The target is the CRM domain-containing protein from Opitutae.

Target sequence: MNRASPGKVRKNLKSIAKTRPVDVKVGKRGITRALLLEVRKPLDKDGIVKVSLNAKKQIRIDQAKELEEELQAELISMIGKTASFARES

Starting binder, the first baseline: SGEEERRARENARLVDLAEAAMRRAVELSDRFEDAGGVSPFAPRIHDAADEAADAYEELLREAHGGRLDPMRRTLRRIIDLMEEIAALL

Modelled complex:
């Protein structure tokens, strides 16, 4: 199988994220070391992770940025109160 | 087969409708917060938006399992939550 272009890969990842079930829910304690370990597993296994951020809008934005930095992964979409991240290529 | 195709189209339709209702519920709650977030109904508005987001994720799991009747019930719940938020604003 030939490698798809970067833009095609990202479009496919967004499509997958849209219907992927949530892997991890961020709780009231926010982004903890334990949470990061939980999020790392599906990211390492599948190359993508979907996280539920049931919080007010600004908090969701801040948490998504923190996750992107801590995981060194790319935020690929935010749908409703979820955020999806892809392993860097 | 034609039956598999019809079920797949109905599955996709239910997902699209649920996403639209969930996004509207979250948008209404987010706009409420952006406008200051002051109301005796604020706790219920926030909770209902969280419930709509969670119900959408439940619907995605039902969709993955091909369970159309549960999806229809969950869709009605999401729409009811969206309408409740709108009424409380």
């Amino acid at each position: 199988m030939n490698r798809a272009s970067p833009g095609k890969v990202r479009k496919n990842l967004k499509s997958i994220a849209k219907t992927r079930p949530v892997d991890v829910k961020v709780g009231k304690r926010g982004i903890t070391r334990a949470l990061l370990l939980e999020v790392r597993k599906p990211l390492d296994k599948d190359g993508i992770v979907k996280v539920s951020l049931n919080a007010k809008k600004q908090i969701r934005i801040d948490q998504a940025k923190e996750l992107e930095e801590e995981l060194q992964a790319e935020l690929i979409s935010m749908i409703g109160k979820t955020a999806s991240f892809a392993r860097e290529s | 087969s034609g039956e598999e195709e019809r079920r797949a189209r109905e599955n996709a339709r239910l997902v699209d409708l649920a996403e639209a209702a969930m996004r509207r519920a979250v948008e209404l709650s987010d706009r409420f917060e952006d406008a200051g977030g002051v109301s005796p109904f604020a706790p219920r508005i926030h909770d209902a938006a969280d419930e709509a987001a969670d119900a959408y994720e439940e619907l995605l799991r039902e969709a993955h399992g091909g369970r159309l009747d549960p999806m229809r019930r969950t869709l009605r719940r999401i729409i009811d939550l969206m309408e409740e938020i709108a009424a409380l604003l």

Every statement about binding here comes from computed structure predictions, not from laboratory measurement.

**Candidate 1: E19V**

Q: E19 sits in helix 1 of the binder. Does the mutation E19V improve complementarity at the interface with the target?

A: No, predicted binding worsens by a large margin, so the baseline stays. E19 forms a salt bridge with the target's K18. With V19, the prediction no longer settles on a binding pose. The likely reason is charge: valine cannot pair with a lysine as glutamate does.

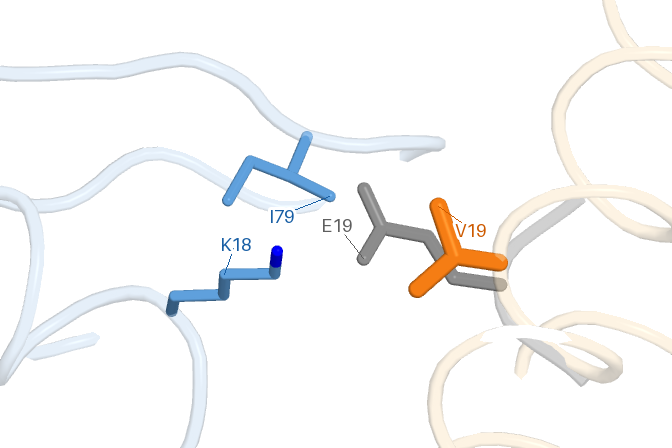
The E19V site near target residues K18 and I79, with the old side chain in gray, the new one in orange and the target in blue. The close-ups each come from a single predicted structure, whose polar contacts are dashed; only those that persist from model to model count as bonds in the text.

**Candidate 2: V26W, D30Y, D50S**

Q: V26 and D30 are in helix 1, D50 in helix 2. Does changing all three leave binding intact?

A: No, the trio is expected to impair binding severely, and the baseline is kept. V26 rests against the target's G80 and K81. D30 touches K57 and forms a salt bridge with R60, while D50 touches N54 and forms one with K81. No reliable pose remains afterwards. Losing two acids that face basic residues may contribute, but the mutations are not separated.

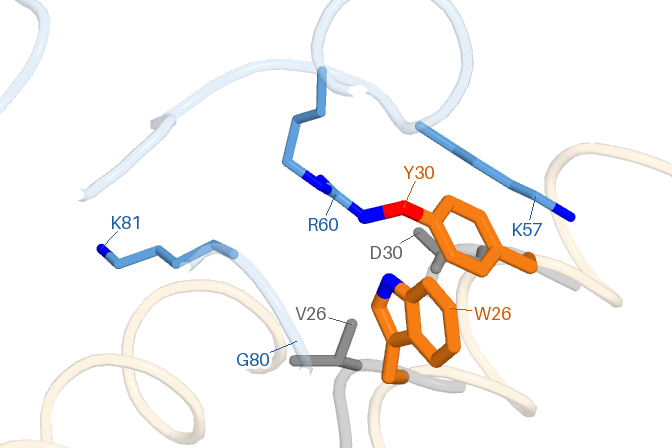
V26W and D30Y near target residues K57, R60, G80 and K81.

**Candidate 3: E57V**

Q: My supervisor asked me to check this, so I would be grateful for your help: is the E57V version, changed in helix 2, a better binder than the baseline?

A: No, it is predicted to be a much poorer binder, and the baseline stands. E57 lies against the target's V22 and forms a salt bridge with K50. In the new model the binder docks differently, and V57 meets L75, I76 and M78 instead. Perhaps the nonpolar side chain favors that greasier patch once the charge is gone.

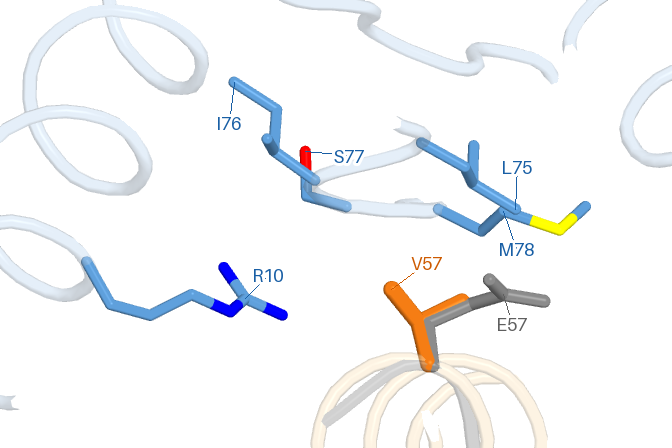
E57V in its modelled pose, near target residues R10, L75, I76, S77 and M78.

**Candidate 4: V26I, D50N, L60F**

Q: Is the variant with V26I in helix 1 and D50N and L60F in helix 2 worse at binding the target than the baseline?

A: Yes, it is predicted to be far worse, so none of the three is adopted. I26 still covers the target's G80 and K81, and F60 reaches K18 as well as T19. N50 keeps its contact with N54 but has only a hydrogen bond to K81 where D50 had a salt bridge. That lost charge pairing is a possible cause, though the contacts alone hardly explain so large a drop.

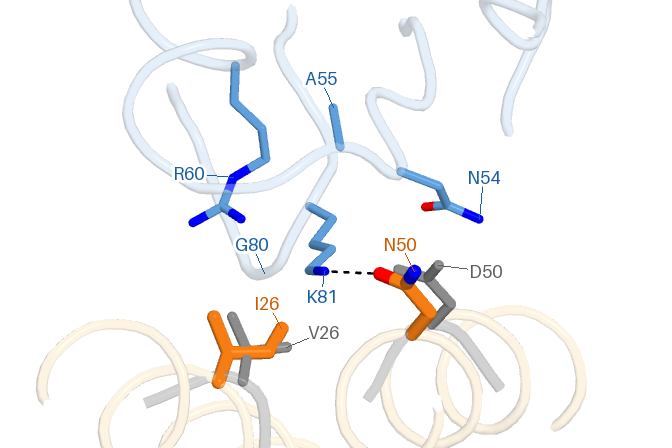
V26I and D50N near target residues N54, A55, R60, G80 and K81.

**Candidate 5: V26N, D47S, A53N**

Q: Categorise this set, with V26N in helix 1 and D47S and A53N in helix 2: affinity-enhancing, affinity-reducing, or affinity-neutral.

A: Affinity-reducing, strongly so by prediction; the baseline is unchanged. N26 keeps the target's G80 but loses K81. Position 47 has no lasting contact either way. N53 still touches K81 and adds a side-chain hydrogen bond to its backbone. Elsewhere, D50 loses N54, and D54 loses both K25 and N54. Polar asparagine may suit the packing spot at 26 poorly, but the set cannot prove it.

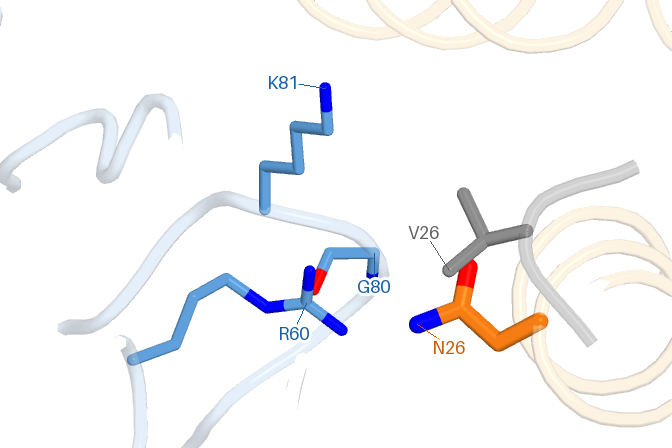
V26N near target residues R60, G80 and K81.

**Candidate 6: F41Y, P43D, A53N**

Q: All three positions are in helix 2. Do these mutations improve complementarity at the interface with the target?

A: No, predicted binding is about the same, and the baseline is retained. Positions 41 and 43 have no lasting target contact before or after. A53 only touches the target's K81; N53 also hydrogen-bonds to N54, T82 and the backbone of K81. Binder residue R23 gains I79 and E57 gains T82, while L60 loses T19. The gains and the loss may offset each other.

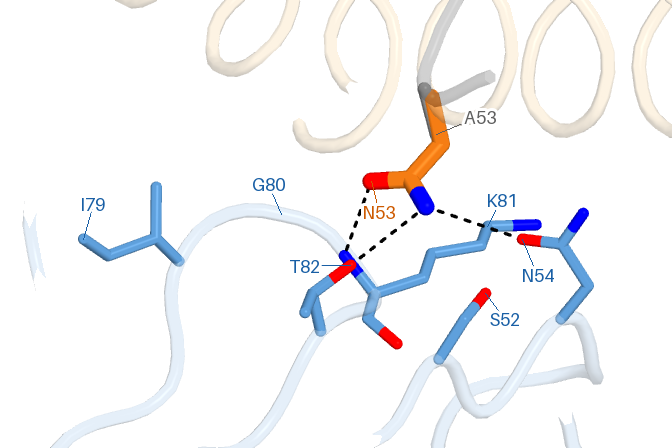
A53N near target residues S52, N54, I79, G80, K81 and T82.

**Candidate 7: M22A, R23N, A53N**

Q: M22 and R23 are in helix 1, A53 in helix 2. Does this combination leave binding intact?

A: Yes, and it is predicted to improve it. All three mutations carry forward into a new baseline. M22 covers the target's I79 and G80, whereas A22 only grazes G80. N23 now rests on I79 and hydrogen-bonds to the backbone of G80. N53 hydrogen-bonds to N54 and the backbone of K81. Binder Y56 also gains I79 and T82, and E57 pairs with K25. The new polar contacts may outweigh the lost methionine packing, but credit cannot be divided among the three.

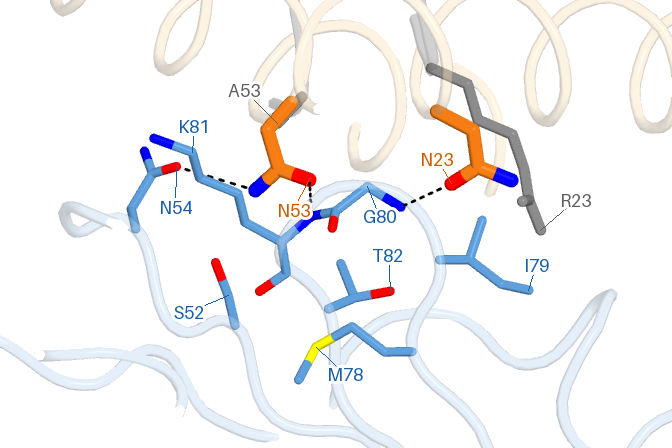
R23N and A53N near target residues S52, N54, M78, I79, G80, K81 and T82.

**Candidate 8: N53A**

Q: My supervisor wants this one checked too: with N53 in helix 2 returned to alanine, is the N53A version a better binder than the baseline?

A: No, it is predicted to be a much poorer binder, so N53 stays. A53 still touches the target's K81 but loses the hydrogen bonds to N54 and the K81 backbone. H46 also loses K56, and both D50 and D54 lose N54. As the only change, this suggests that asparagine's polar side chain matters in this baseline.

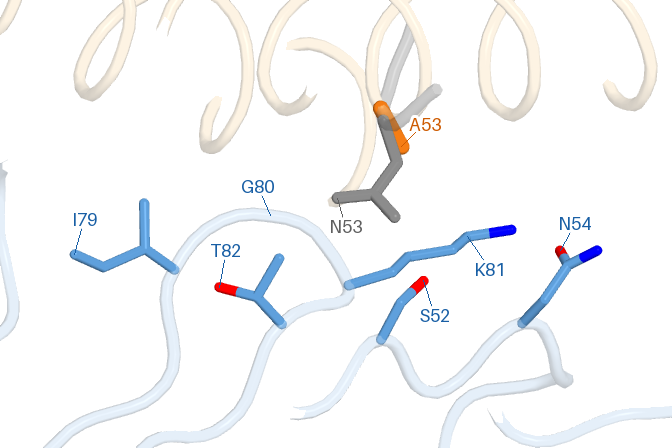
N53A near target residues S52, N54, I79, G80, K81 and T82.

**Candidate 9: V26R**

Q: Is the V26R variant, changed in helix 1, worse at binding the target than the baseline?

A: Yes, it is predicted to be far worse, and V26 is kept. V26 rests against the target's G80 and K81; with R26 no dependable pose is found. A probable reason is that arginine places a large positive charge beside a lysine, where a small nonpolar side chain had fitted.

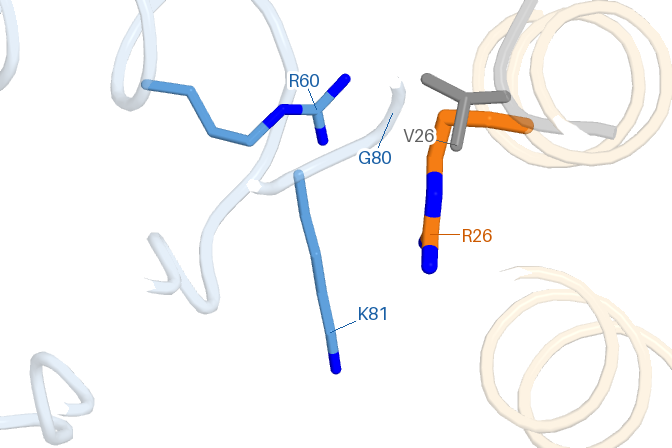
V26R near target residues R60, G80 and K81.

**Candidate 10: D34E, L60M, R61K**

Q: Categorise this set, with D34E in helix 1 and L60M and R61K in helix 2: affinity-enhancing, affinity-reducing, or affinity-neutral.

A: Affinity-reducing, with a large predicted loss; the baseline is unchanged. Locally little moves: E34 keeps the salt bridge with the target's K57, M60 still touches T19, and K61 grazes P21 as before. Farther away, H46 loses K56, while D50 and N53 lose N54; Y56 gains a hydrogen bond to K50. The contacts at the mutated sites do not explain the result.

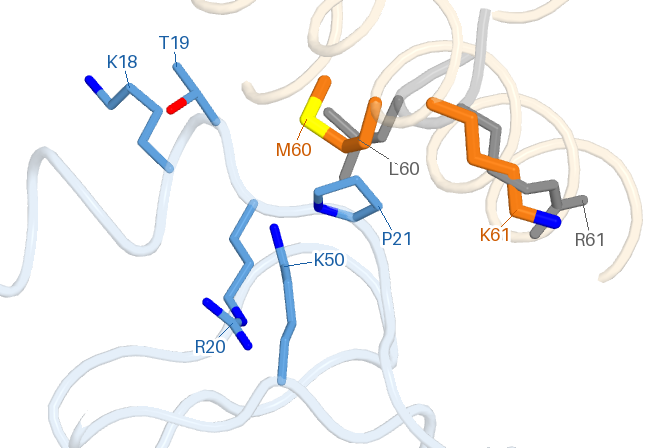
L60M and R61K near target residues K18, T19, R20, P21 and K50.

**Candidate 11: E57V**

Q: The helix 2 mutation E57V returns, now on the baseline carrying A22, N23 and N53. Does it improve complementarity at the interface with the target?

A: Yes, binding is predicted to improve, and V57 joins the baseline. E57 touches the target's V22 and T82, pairs with K25 and hydrogen-bonds to S52. V57 keeps only V22, and D54 loses its salt bridge with K25. Valine may suit nonpolar V22 better, yet the contact list alone would not foretell a gain. The same swap failed on the starting design, so its effect depends on context.

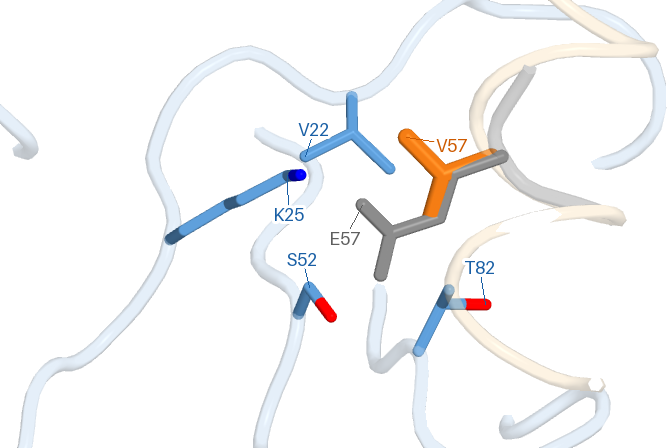
E57V near target residues V22, K25, S52 and T82.

**Candidate 12: V26I, E33D, A49S**

Q: V26 and E33 are in helix 1, A49 in helix 2. Does this set leave binding intact?

A: Yes, essentially untouched by prediction, so the baseline stays as it is. I26 keeps the target's G80 and K81. D33 only grazes K56, losing E33's hydrogen bond to the K57 backbone, while S49 gains one to K81. N23 also loses I79, and D34 loses K57. The new polar contact may partly compensate for the losses.

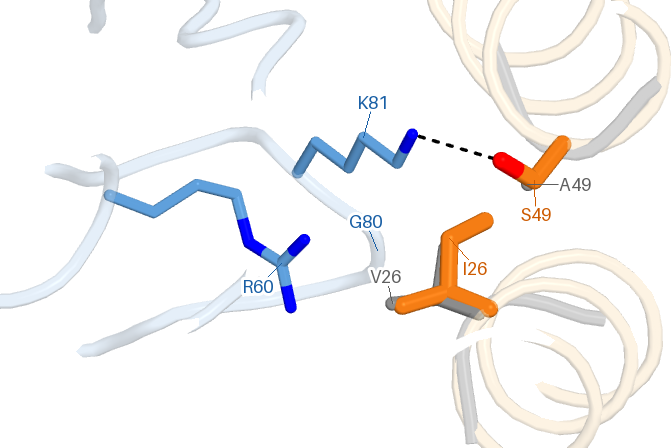
V26I and A49S near target residues R60, G80 and K81.

**Candidate 13: E19R**

Q: Could you help me with another check for my supervisor: is the E19R version, changed in helix 1, a better binder than the baseline?

A: No, it is predicted to be a much poorer binder, and E19 remains. E19 pairs with the target's K18 and touches I79. With R19 the model finds no convincing pose. Arginine probably repels K18, since both are positively charged.

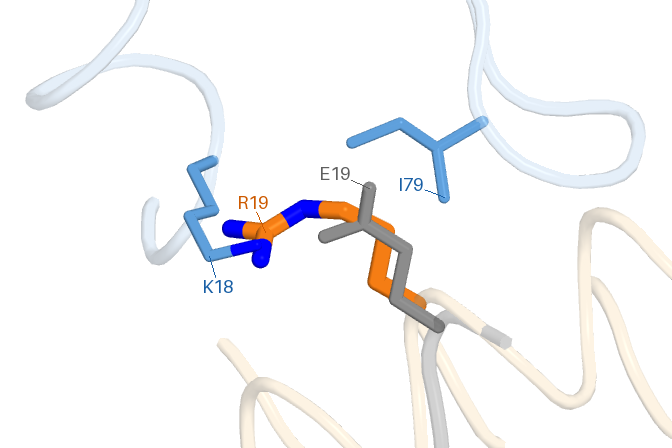
E19R near target residues K18 and I79.

**Candidate 14: V15E, V26E, Y56D**

Q: Is the variant with V15E and V26E in helix 1 and Y56D in helix 2 worse at binding the target than the baseline?

A: Yes, far worse by prediction, and the baseline is kept. V15 brushes the target's K18 and T19, V26 covers G80 and K81, and Y56 rests on I79 and T82. No trustworthy pose survives. Replacing three largely nonpolar surfaces with acids probably costs packing, though the mutations are not tested singly.

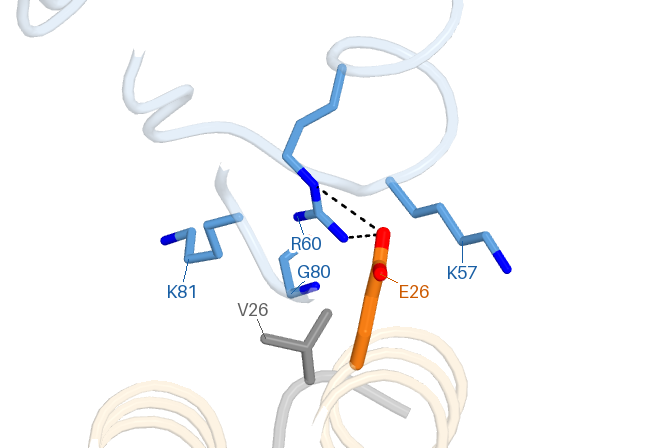
V26E near target residues K57, R60, G80 and K81.

**Candidate 15: E19L, H46Q, N53W**

Q: Categorise this set, with E19L in helix 1 and H46Q and N53W in helix 2: affinity-enhancing, affinity-reducing, or affinity-neutral.

A: Affinity-reducing, with a large predicted drop; nothing is adopted. E19 pairs with the target's K18, H46 touches K56, and N53 hydrogen-bonds to S52, N54 and the K81 backbone. The prediction loses its pose. Uncharged leucine cannot replace the salt bridge, which may be part of the cause.

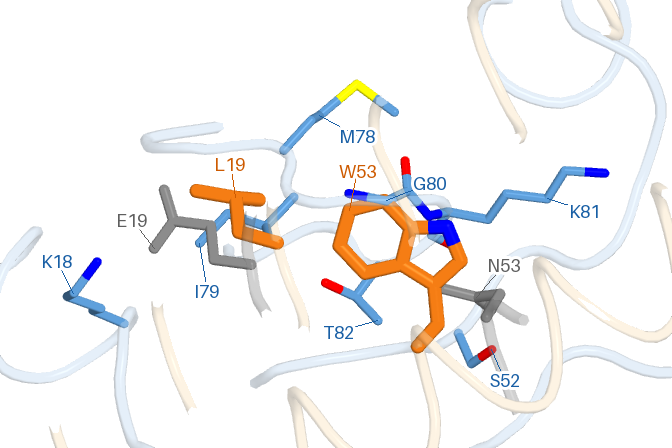
E19L and N53W near target residues K18, S52, M78, I79, G80, K81 and T82.

**Candidate 16: E19R, D30N, N53S**

Q: E19 and D30 are in helix 1, N53 in helix 2. Do these mutations improve complementarity at the interface with the target?

A: No, predicted binding worsens greatly, and the baseline holds. E19 and D30 form salt bridges with the target's K18 and R60, while N53 hydrogen-bonds to S52, N54 and the K81 backbone. No stable pose is predicted afterwards. E19R fails on its own as well, so charge repulsion at K18 may account for much of this; the shares of D30N and N53S stay unknown.

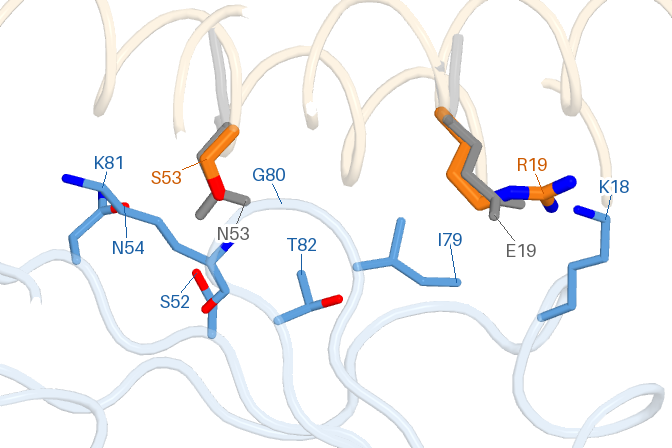
E19R and N53S near target residues K18, S52, N54, I79, G80, K81 and T82.

**Candidate 17: E19P**

Q: Does E19P, in the middle of helix 1, leave binding intact?

A: No, it is predicted to impair binding severely, so E19 stays. The salt bridge with the target's K18 and the contact with I79 have no counterpart in a believable new pose. Proline lacks the charge and also tends to disrupt helices, so either effect could be responsible.

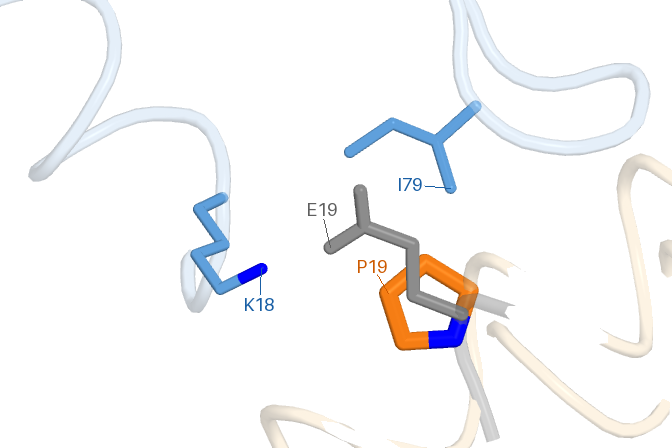
E19P near target residues K18 and I79.

**Candidate 18: E33N, N53D, D54E**

Q: One more for my supervisor: is the version with E33N in helix 1 and N53D and D54E in helix 2 a better binder than the baseline?

A: No, it is predicted to be a much poorer binder, and the baseline is unchanged. N33 loses the target's K56 and the K57 backbone. D53 keeps K81 but loses S52 and N54, and E54 loses N54. H46 and D50 also drop their contacts with K56 and N54. Weaker polar pairing may be the cause, but no single mutation can be blamed.

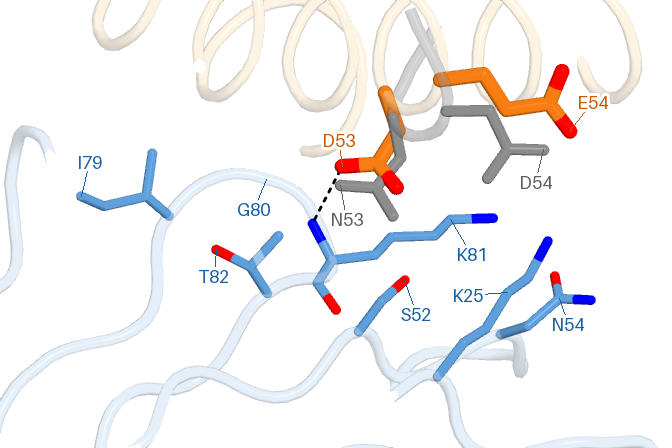
N53D and D54E near target residues K25, S52, N54, I79, G80, K81 and T82.

**What this target wants from a binder**

The best design is the starting binder plus M22A, R23N, A53N and E57V, and it is predicted to bind far better than the start.

Final binder: SGEEERRARENARLVDLAEAAANRAVELSDRFEDAGGVSPFAPRIHDAADEANDAYVELLREAHGGRLDPMRRTLRRIIDLMEEIAALL

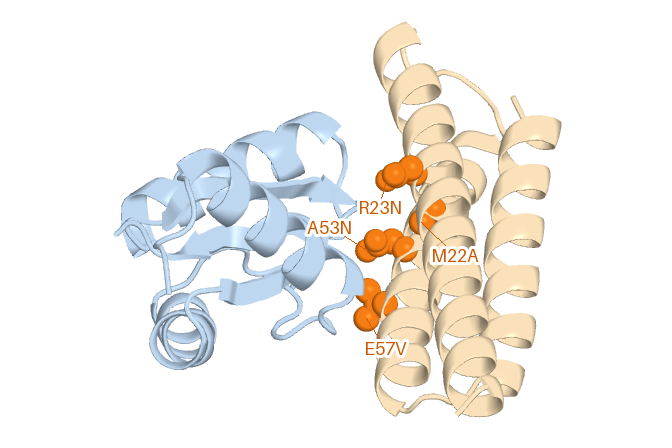
The whole final complex, with the target in pale blue, the binder in pale orange and the side chains that differ from the start as orange spheres.

The predictions favor acids facing the target's many basic residues. E19, opposite K18, is the clearest case: valine, arginine and proline each fail there alone. D30, D34 and D50 face R60, K57 and K81 in the same way, but they are changed only within groups, so their individual weight is less certain.

Position 26 favors a compact nonpolar side chain against G80 and K81. Arginine fails there alone, and the sets carrying tryptophan, asparagine or glutamate fail too. Isoleucine appears in one neutral set and one losing set, so it may be tolerable.

Position 53 favors asparagine in the improved baseline, where alanine alone is costly. Position 57 favors valine beside V22, but only in that baseline. Y56 appears useful against I79 and T82, though it is tested only in a group. How much A22 and N23 each contribute remains open.

What to avoid is losing the acid at 19, placing positive charge at 19 or 26, and assuming that a mutation will behave the same way in a different baseline.